# A helical minibinder against a RelE/StbE family toxin

The target is a type II toxin-antitoxin mRNA interferase toxin of the RelE/StbE family, from Chloroflexota.

Target sequence: MPHRIEISPSAGKDLKRLPLQVCERLEADILALADDPYPKGVHKIQGTQRAYRIRIGSYRIVYEVYKEQQVVVILRVARRSKSTYKGI

Starting binder: SERKKEINQMKFQLESPSARFFMLRLLERREGKDSEIVKAYKEIVEKLEKGEISLEEAKKEVEKLL

Predicted starting complex, target first:
Amino acid sequence: MPHRIEISPSAGKDLKRLPLQVCERLEADILALADDPYPKGVHKIQGTQRAYRIRIGSYRIVYEVYKEQQVVVILRVARRSKSTYKGI
Amino acid sequence: SERKKEINQMKFQLESPSARFFMLRLLERREGKDSEIVKAYKEIVEKLEKGEISLEEAKKEVEKLL
């Protein structure tokens, strides 16, 4: 049963700032989290109940998985070097 | 409600080309490209991109999809 993808306010802001070409390159992998929220290479973010991150090229996608509700909430879509100091 | 949350996201994501591209792909994957909501959203996005309606008019049209 696929998960529903939801976009958090912070991820929505991140998406608005992306060049369209970058967004076109990322979208399929982000949306595939609906079918498999734990793809190869996923990392669980320590100190959280349900937060994970994946890398897609030079970008890092941070999200939460709500297994009982079958929801994935995208929290951040950011270049990897910029997100280091925000803890996610 | 889940529908209202979806409509609010659809409105917010109209604000940039990247965000509305992503939202349309999300809806197509979830609802099917021939669904009524996808066809309606796509028409609103196309009018917005052609300059036929303003961003605020597009958001009002999205609210009608509730």

The 66-residue binder engages the target through two helices and their connecting loop. Helix 1 runs past target Arg4, Ile7 and Lys16, while helix 2 lies along the surface from Leu20 to Asp35. All structures and binding effects here are computed, not measured. Each mutant is built on the template, the best design so far.

## The two ends of helix 2

S18E replaces a serine that hydrogen-bonds to the backbone of target Leu18 and Leu20 and rests against Leu18 and Cys23. Next to the template, the mutant is predicted to bind far worse. No reliable pose emerges, perhaps because glutamate is too long for this close approach.

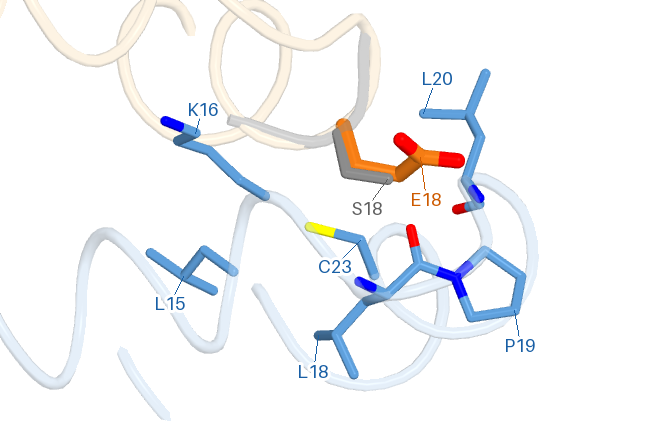
S18E overlaid on the template's pose near target Leu18, Leu20 and Cys23, with the old side chain gray, the new one orange and target residues blue. Here and below, any dashes link polar atoms that lie close in one sampled model; the text counts only contacts that most of the models share.

R30Q changes an arginine lying against the like-charged target Arg4. The change is predicted to be strongly favorable for binding, and it enters the template. Gln30 still contacts Arg4 and adds a hydrogen bond to the target's Ile5 backbone. Binder Leu26 gains target Ile7, while binder Glu2 loses its salt bridge to Arg4. Less repulsion and the new bond probably explain the gain.

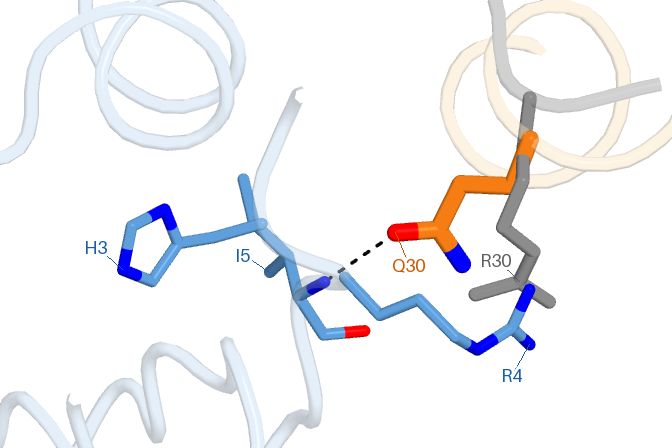
R30Q beside target His3, Arg4 and Ile5.

S18M puts methionine in place of the serine bonded to the target's Leu18 and Leu20 backbone. This mutant is expected to bind much more weakly than the template. It has no dependable pose. Since an uncharged residue also fails, size is a likely problem.

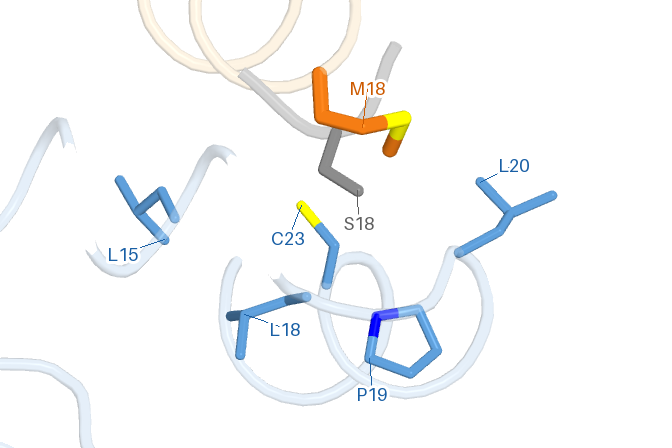
S18M near target Leu18, Leu20 and Cys23.

## Helix 1 and the face of helix 2

E6L/F12Q/Q13M alters helix 1. Binder Glu6 grazes target Arg4, Phe12 lies on target Gly12, Lys13 and Lys16, and Gln13 brushes target Ile7, Gly12 and Leu15. The mutant is predicted to bind better than the template and replaces it. Leu6 has no lasting contact, Gln12 and Met13 touch the target only lightly, and binder Lys5 gains a salt bridge to target Glu6. No single change can be credited, but the phenylalanine appears dispensable.

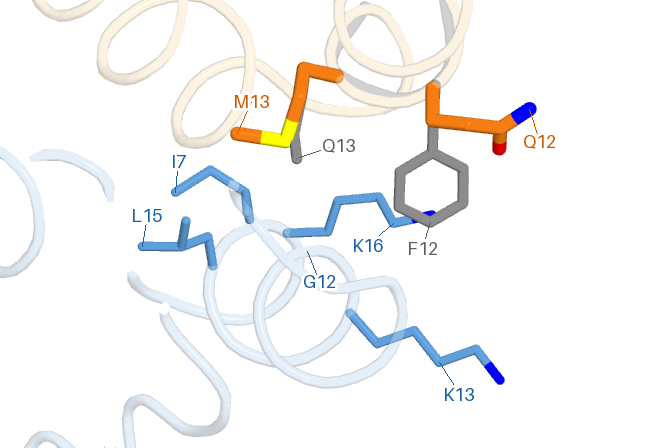
F12Q and Q13M near target Ile7, Gly12, Leu15 and Lys16.

K5Y/Q9R/F22R replaces that bridging lysine, a glutamine bonded to the target's Ile7 backbone, and a phenylalanine nestled among target Ile7, Leu15, Cys23, Glu27, Ile30 and Leu31. The combination is computed to be very unfavorable for binding. No trustworthy pose remains. Putting a charge in the largely hydrophobic pocket is a plausible cause, though it is not tested alone.

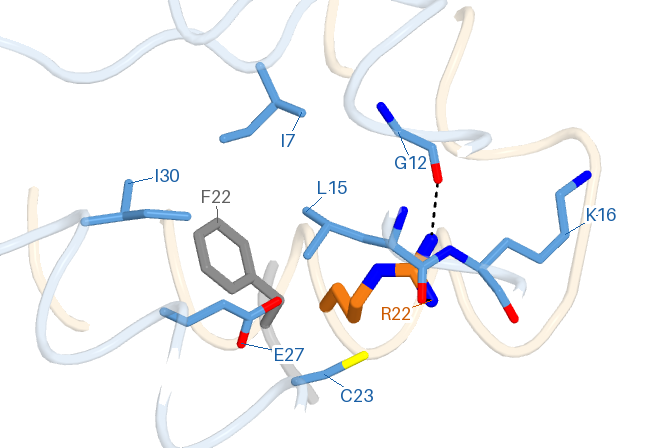
F22R among target Ile7, Leu15, Cys23, Glu27 and Ile30.

F22Y/L26R/Q30N changes the same phenylalanine, a leucine covering target Ile5, Ile7 and Leu31, and the glutamine bonded to target Ile5. The mutant is predicted to show much weaker binding than the template. The pose is unresolved. Added polarity may suit the hydrophobic surface poorly, and asparagine may fall short of the backbone.

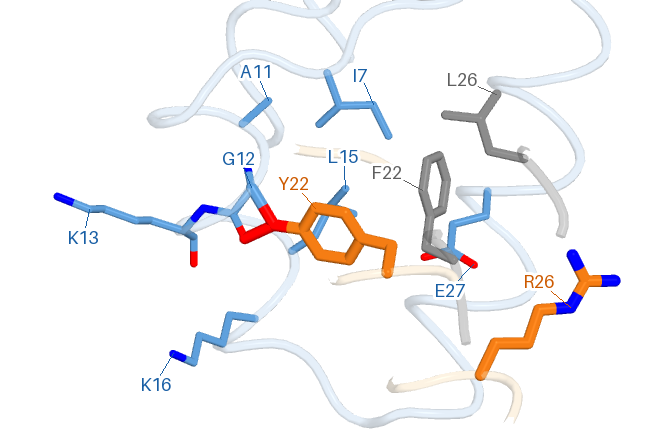
F22Y and L26R with target Ile7, Leu15 and Glu27.

R25N removes an arginine that leans on target Glu27 and forms a salt bridge with it. Compared with the template, the mutant is predicted to bind about equally well, and Arg25 stays. Asn25 keeps the contact without the charge pair, suggesting that this bridge adds little.

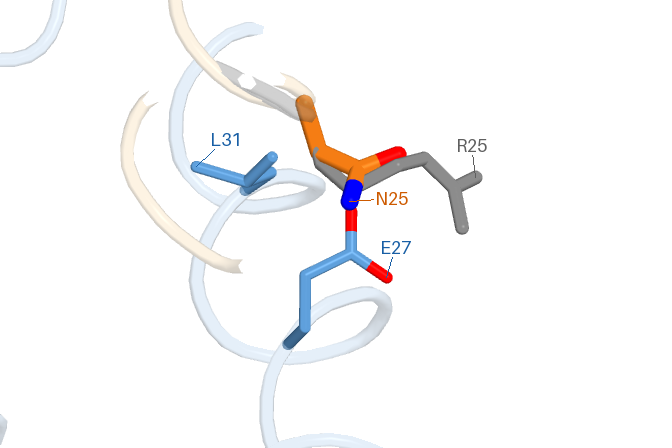
R25N beside target Glu27 and Leu31.

## The loop and its flanking helices

Q9L/S18K/Q30R replaces three binder residues that bond to target backbone: Gln9 at Ile7, Ser18 at Leu18 and Leu20, and Gln30 at Ile5. The set is predicted to be highly unfavorable for binding. It yields no credible pose. Each change has a possible cost: leucine lacks a polar side chain, lysine is long, and arginine restores the repulsion with target Arg4.

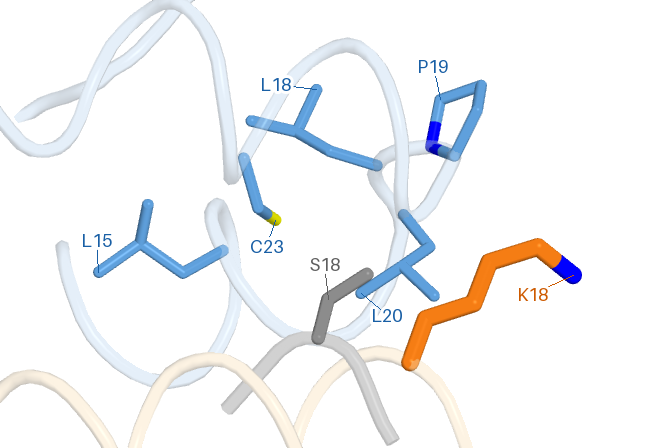
S18K near target Leu18, Leu20 and Cys23.

S16V changes the loop serine that touches target Lys16 and hydrogen-bonds to its backbone. This mutant is predicted to show far weaker binding than the template. Val16 keeps the contact but not the bond, and binder Ser18 loses both of its backbone bonds. New contacts, including a bond from binder Gln12 to the target's Pro9 backbone, do not compensate. The hydroxyl seems to position the loop and the start of helix 2.

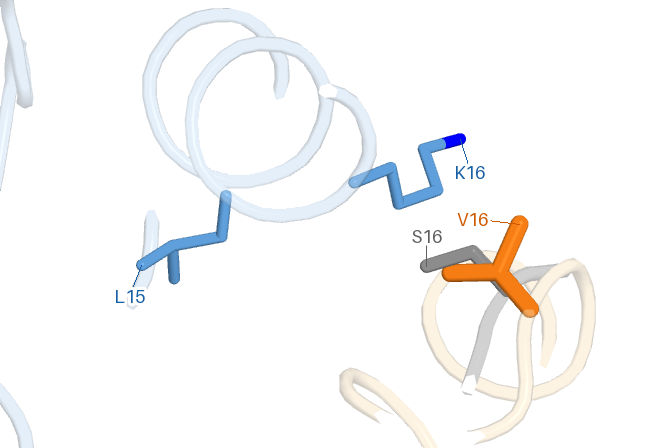
S16V beside target Leu15 and Lys16.

E15I/P17D/R25K replaces a glutamate paired with target Lys16, a proline skimming target Leu20, and the arginine paired with target Glu27. Next to the template, it is modelled to bind worse. The new residues contact those same partners, but both salt bridges disappear. That loss or the acid against Leu20 could contribute; the effects cannot be separated.

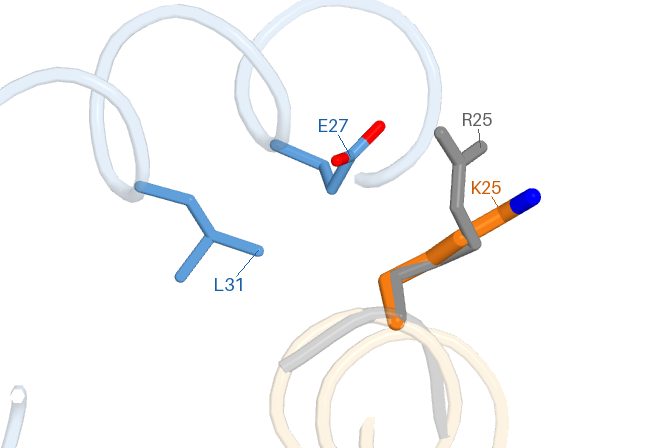
R25K beside target Glu27 and Leu31.

Q9K changes the glutamine that rests on target Ile7 and bonds to its backbone. It is predicted to be favorable for binding and joins the template. Lys9 makes the same interactions, so the contacts do not explain the gain.

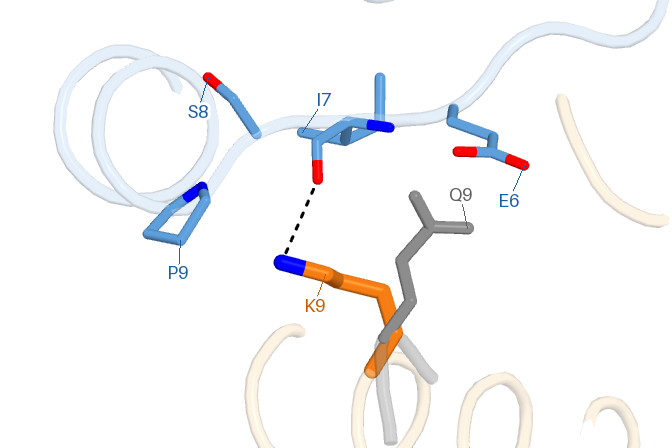
Q9K along target Glu6, Ile7, Ser8 and Pro9.

N8E/F21E/Q30R alters an asparagine with no steady target contact, a phenylalanine spread over target Leu20, Cys23, Glu24 and Glu27, and the glutamine at target Arg4 and Ile5. The mutant is expected to bind far more weakly than the template. Its placement is uncertain. Both Glu21 and Arg30 would face like charges, a likely reason.

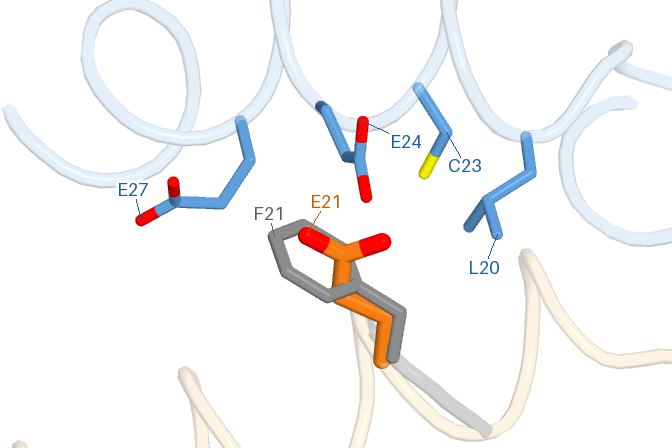
F21E overlaid on the template's pose by target Leu20, Cys23, Glu24 and Glu27.

S16D replaces the serine bonded to the target's Lys16 backbone. Relative to the template, predicted binding is far worse. No convincing pose forms despite the nearby lysine. Aspartate, like valine, presumably cannot donate the hydrogen bond that a hydroxyl offers.

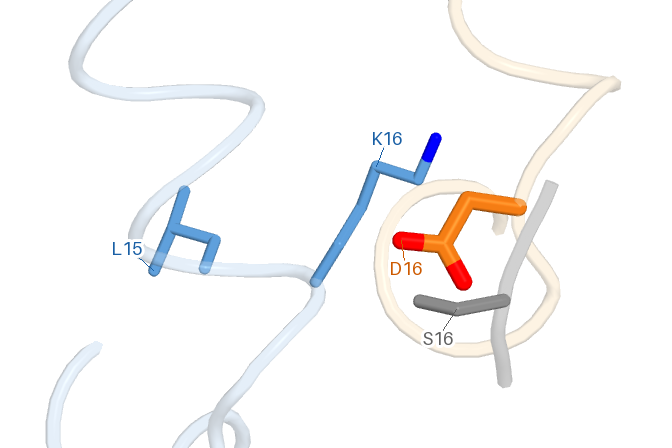
S16D beside target Leu15 and Lys16.

S16T/S18G/R29H changes both backbone-bonding serines and an arginine that contacts target Leu31 and pairs with Asp35. The combination is predicted to be roughly neutral for binding and is not carried forward. Thr16 keeps the bond to target Lys16, supporting the role of the hydroxyl. Gly18 only grazes the target, and His29 retains Leu31 without the salt bridge. Binder Met13 gains target Leu15, while Phe22 loses Cys23. Smallness may matter more than hydrogen bonding at position 18, though the other changes could mask a cost.

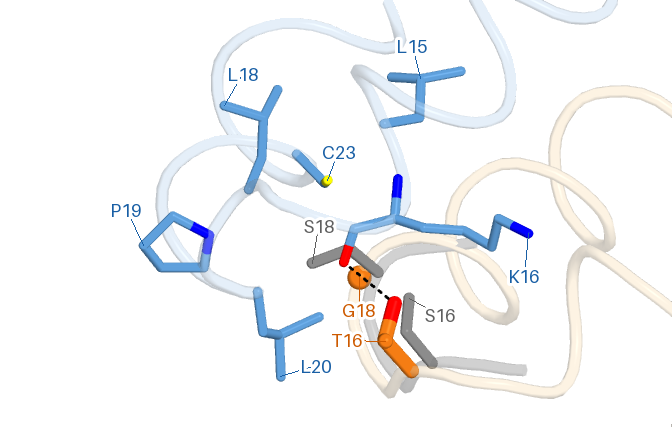
S16T and S18G near target Lys16, Leu18, Leu20 and Cys23.

## The hydrophobic pocket and its rim

F22W enlarges the ring seated among target Ile7, Leu15, Cys23, Glu27, Ile30 and Leu31. This mutant is expected to bind much more weakly than the template. Trp22 reaches target Leu26 but loses Ile7 and Leu31, and binder Ser18 no longer rests against target Leu18 and Cys23. The larger ring probably fits poorly and disturbs its neighbors.

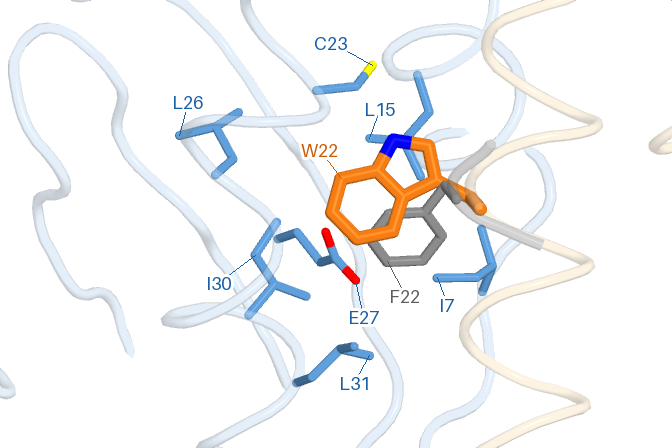
F22W among target Ile7, Leu15, Cys23, Leu26, Glu27, Ile30 and Leu31.

R25Y replaces the arginine paired with target Glu27. Next to the template, the mutant is predicted to bind far worse. No reliable pose is found. Asparagine is tolerated here, so the rigid, bulky ring is a likelier cause than the lost charge.

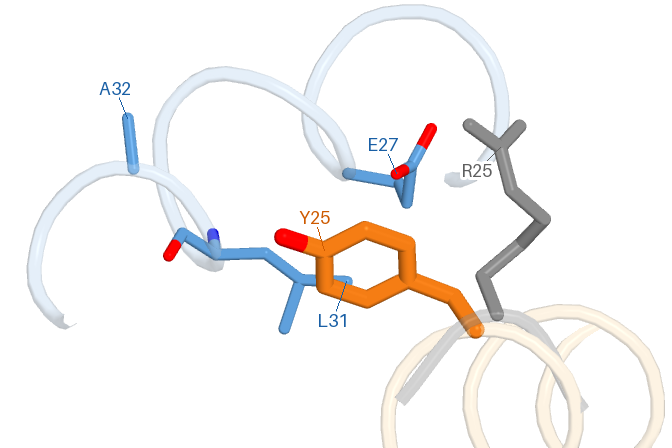
R25Y overlaid on the template's pose near target Glu27, Leu31 and Ala32.

E15A shortens the glutamate that forms a salt bridge with target Lys16. It is computed to be about neutral for binding, and the template stays. Ala15 touches Lys16, and binder Ser18 gains a bond to the target's Pro19 backbone. This bridge also seems expendable.

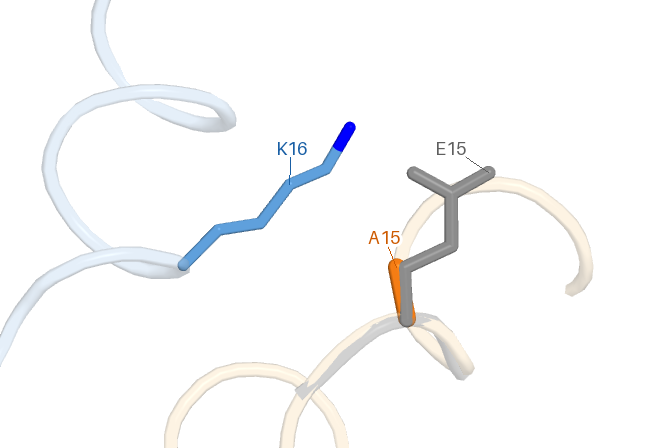
E15A beside target Lys16.

## What the target wants

The best design carries E6L/Q9K/F12Q/Q13M/R30Q. It has a confidently modelled interface and is predicted to bind far better than the start.

Final binder: SERKKLINKMKQMLESPSARFFMLRLLERQEGKDSEIVKAYKEIVEKLEKGEISLEEAKKEVEKLL

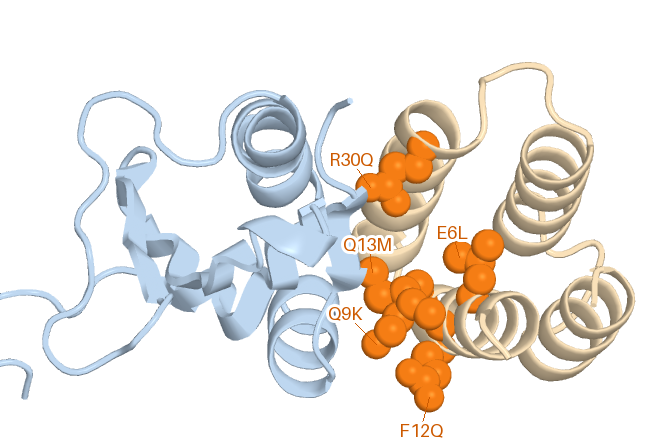
The final complex, with the target pale blue, the binder pale orange and the side chains that differ from the start as orange spheres.

The predictions favor a hydrophobic center flanked by hydrogen bonds to the target's backbone. Binder Phe22 fills the pocket around target Leu15 and Ile30, where tryptophan fits poorly. Phe21 and Leu26 extend that surface and appear best left nonpolar, although they are changed only in combinations.

Around this center, the models prefer a hydroxyl at binder position 16, a small residue at 18, lysine at 9 against target Ile7, and glutamine at 30 against target Ile5. The salt bridges from binder Glu15, Arg25 and Arg29 look individually optional. The predictions argue against long side chains at 18, valine or aspartate at 16, tyrosine at 25, and arginine at 30 facing target Arg4.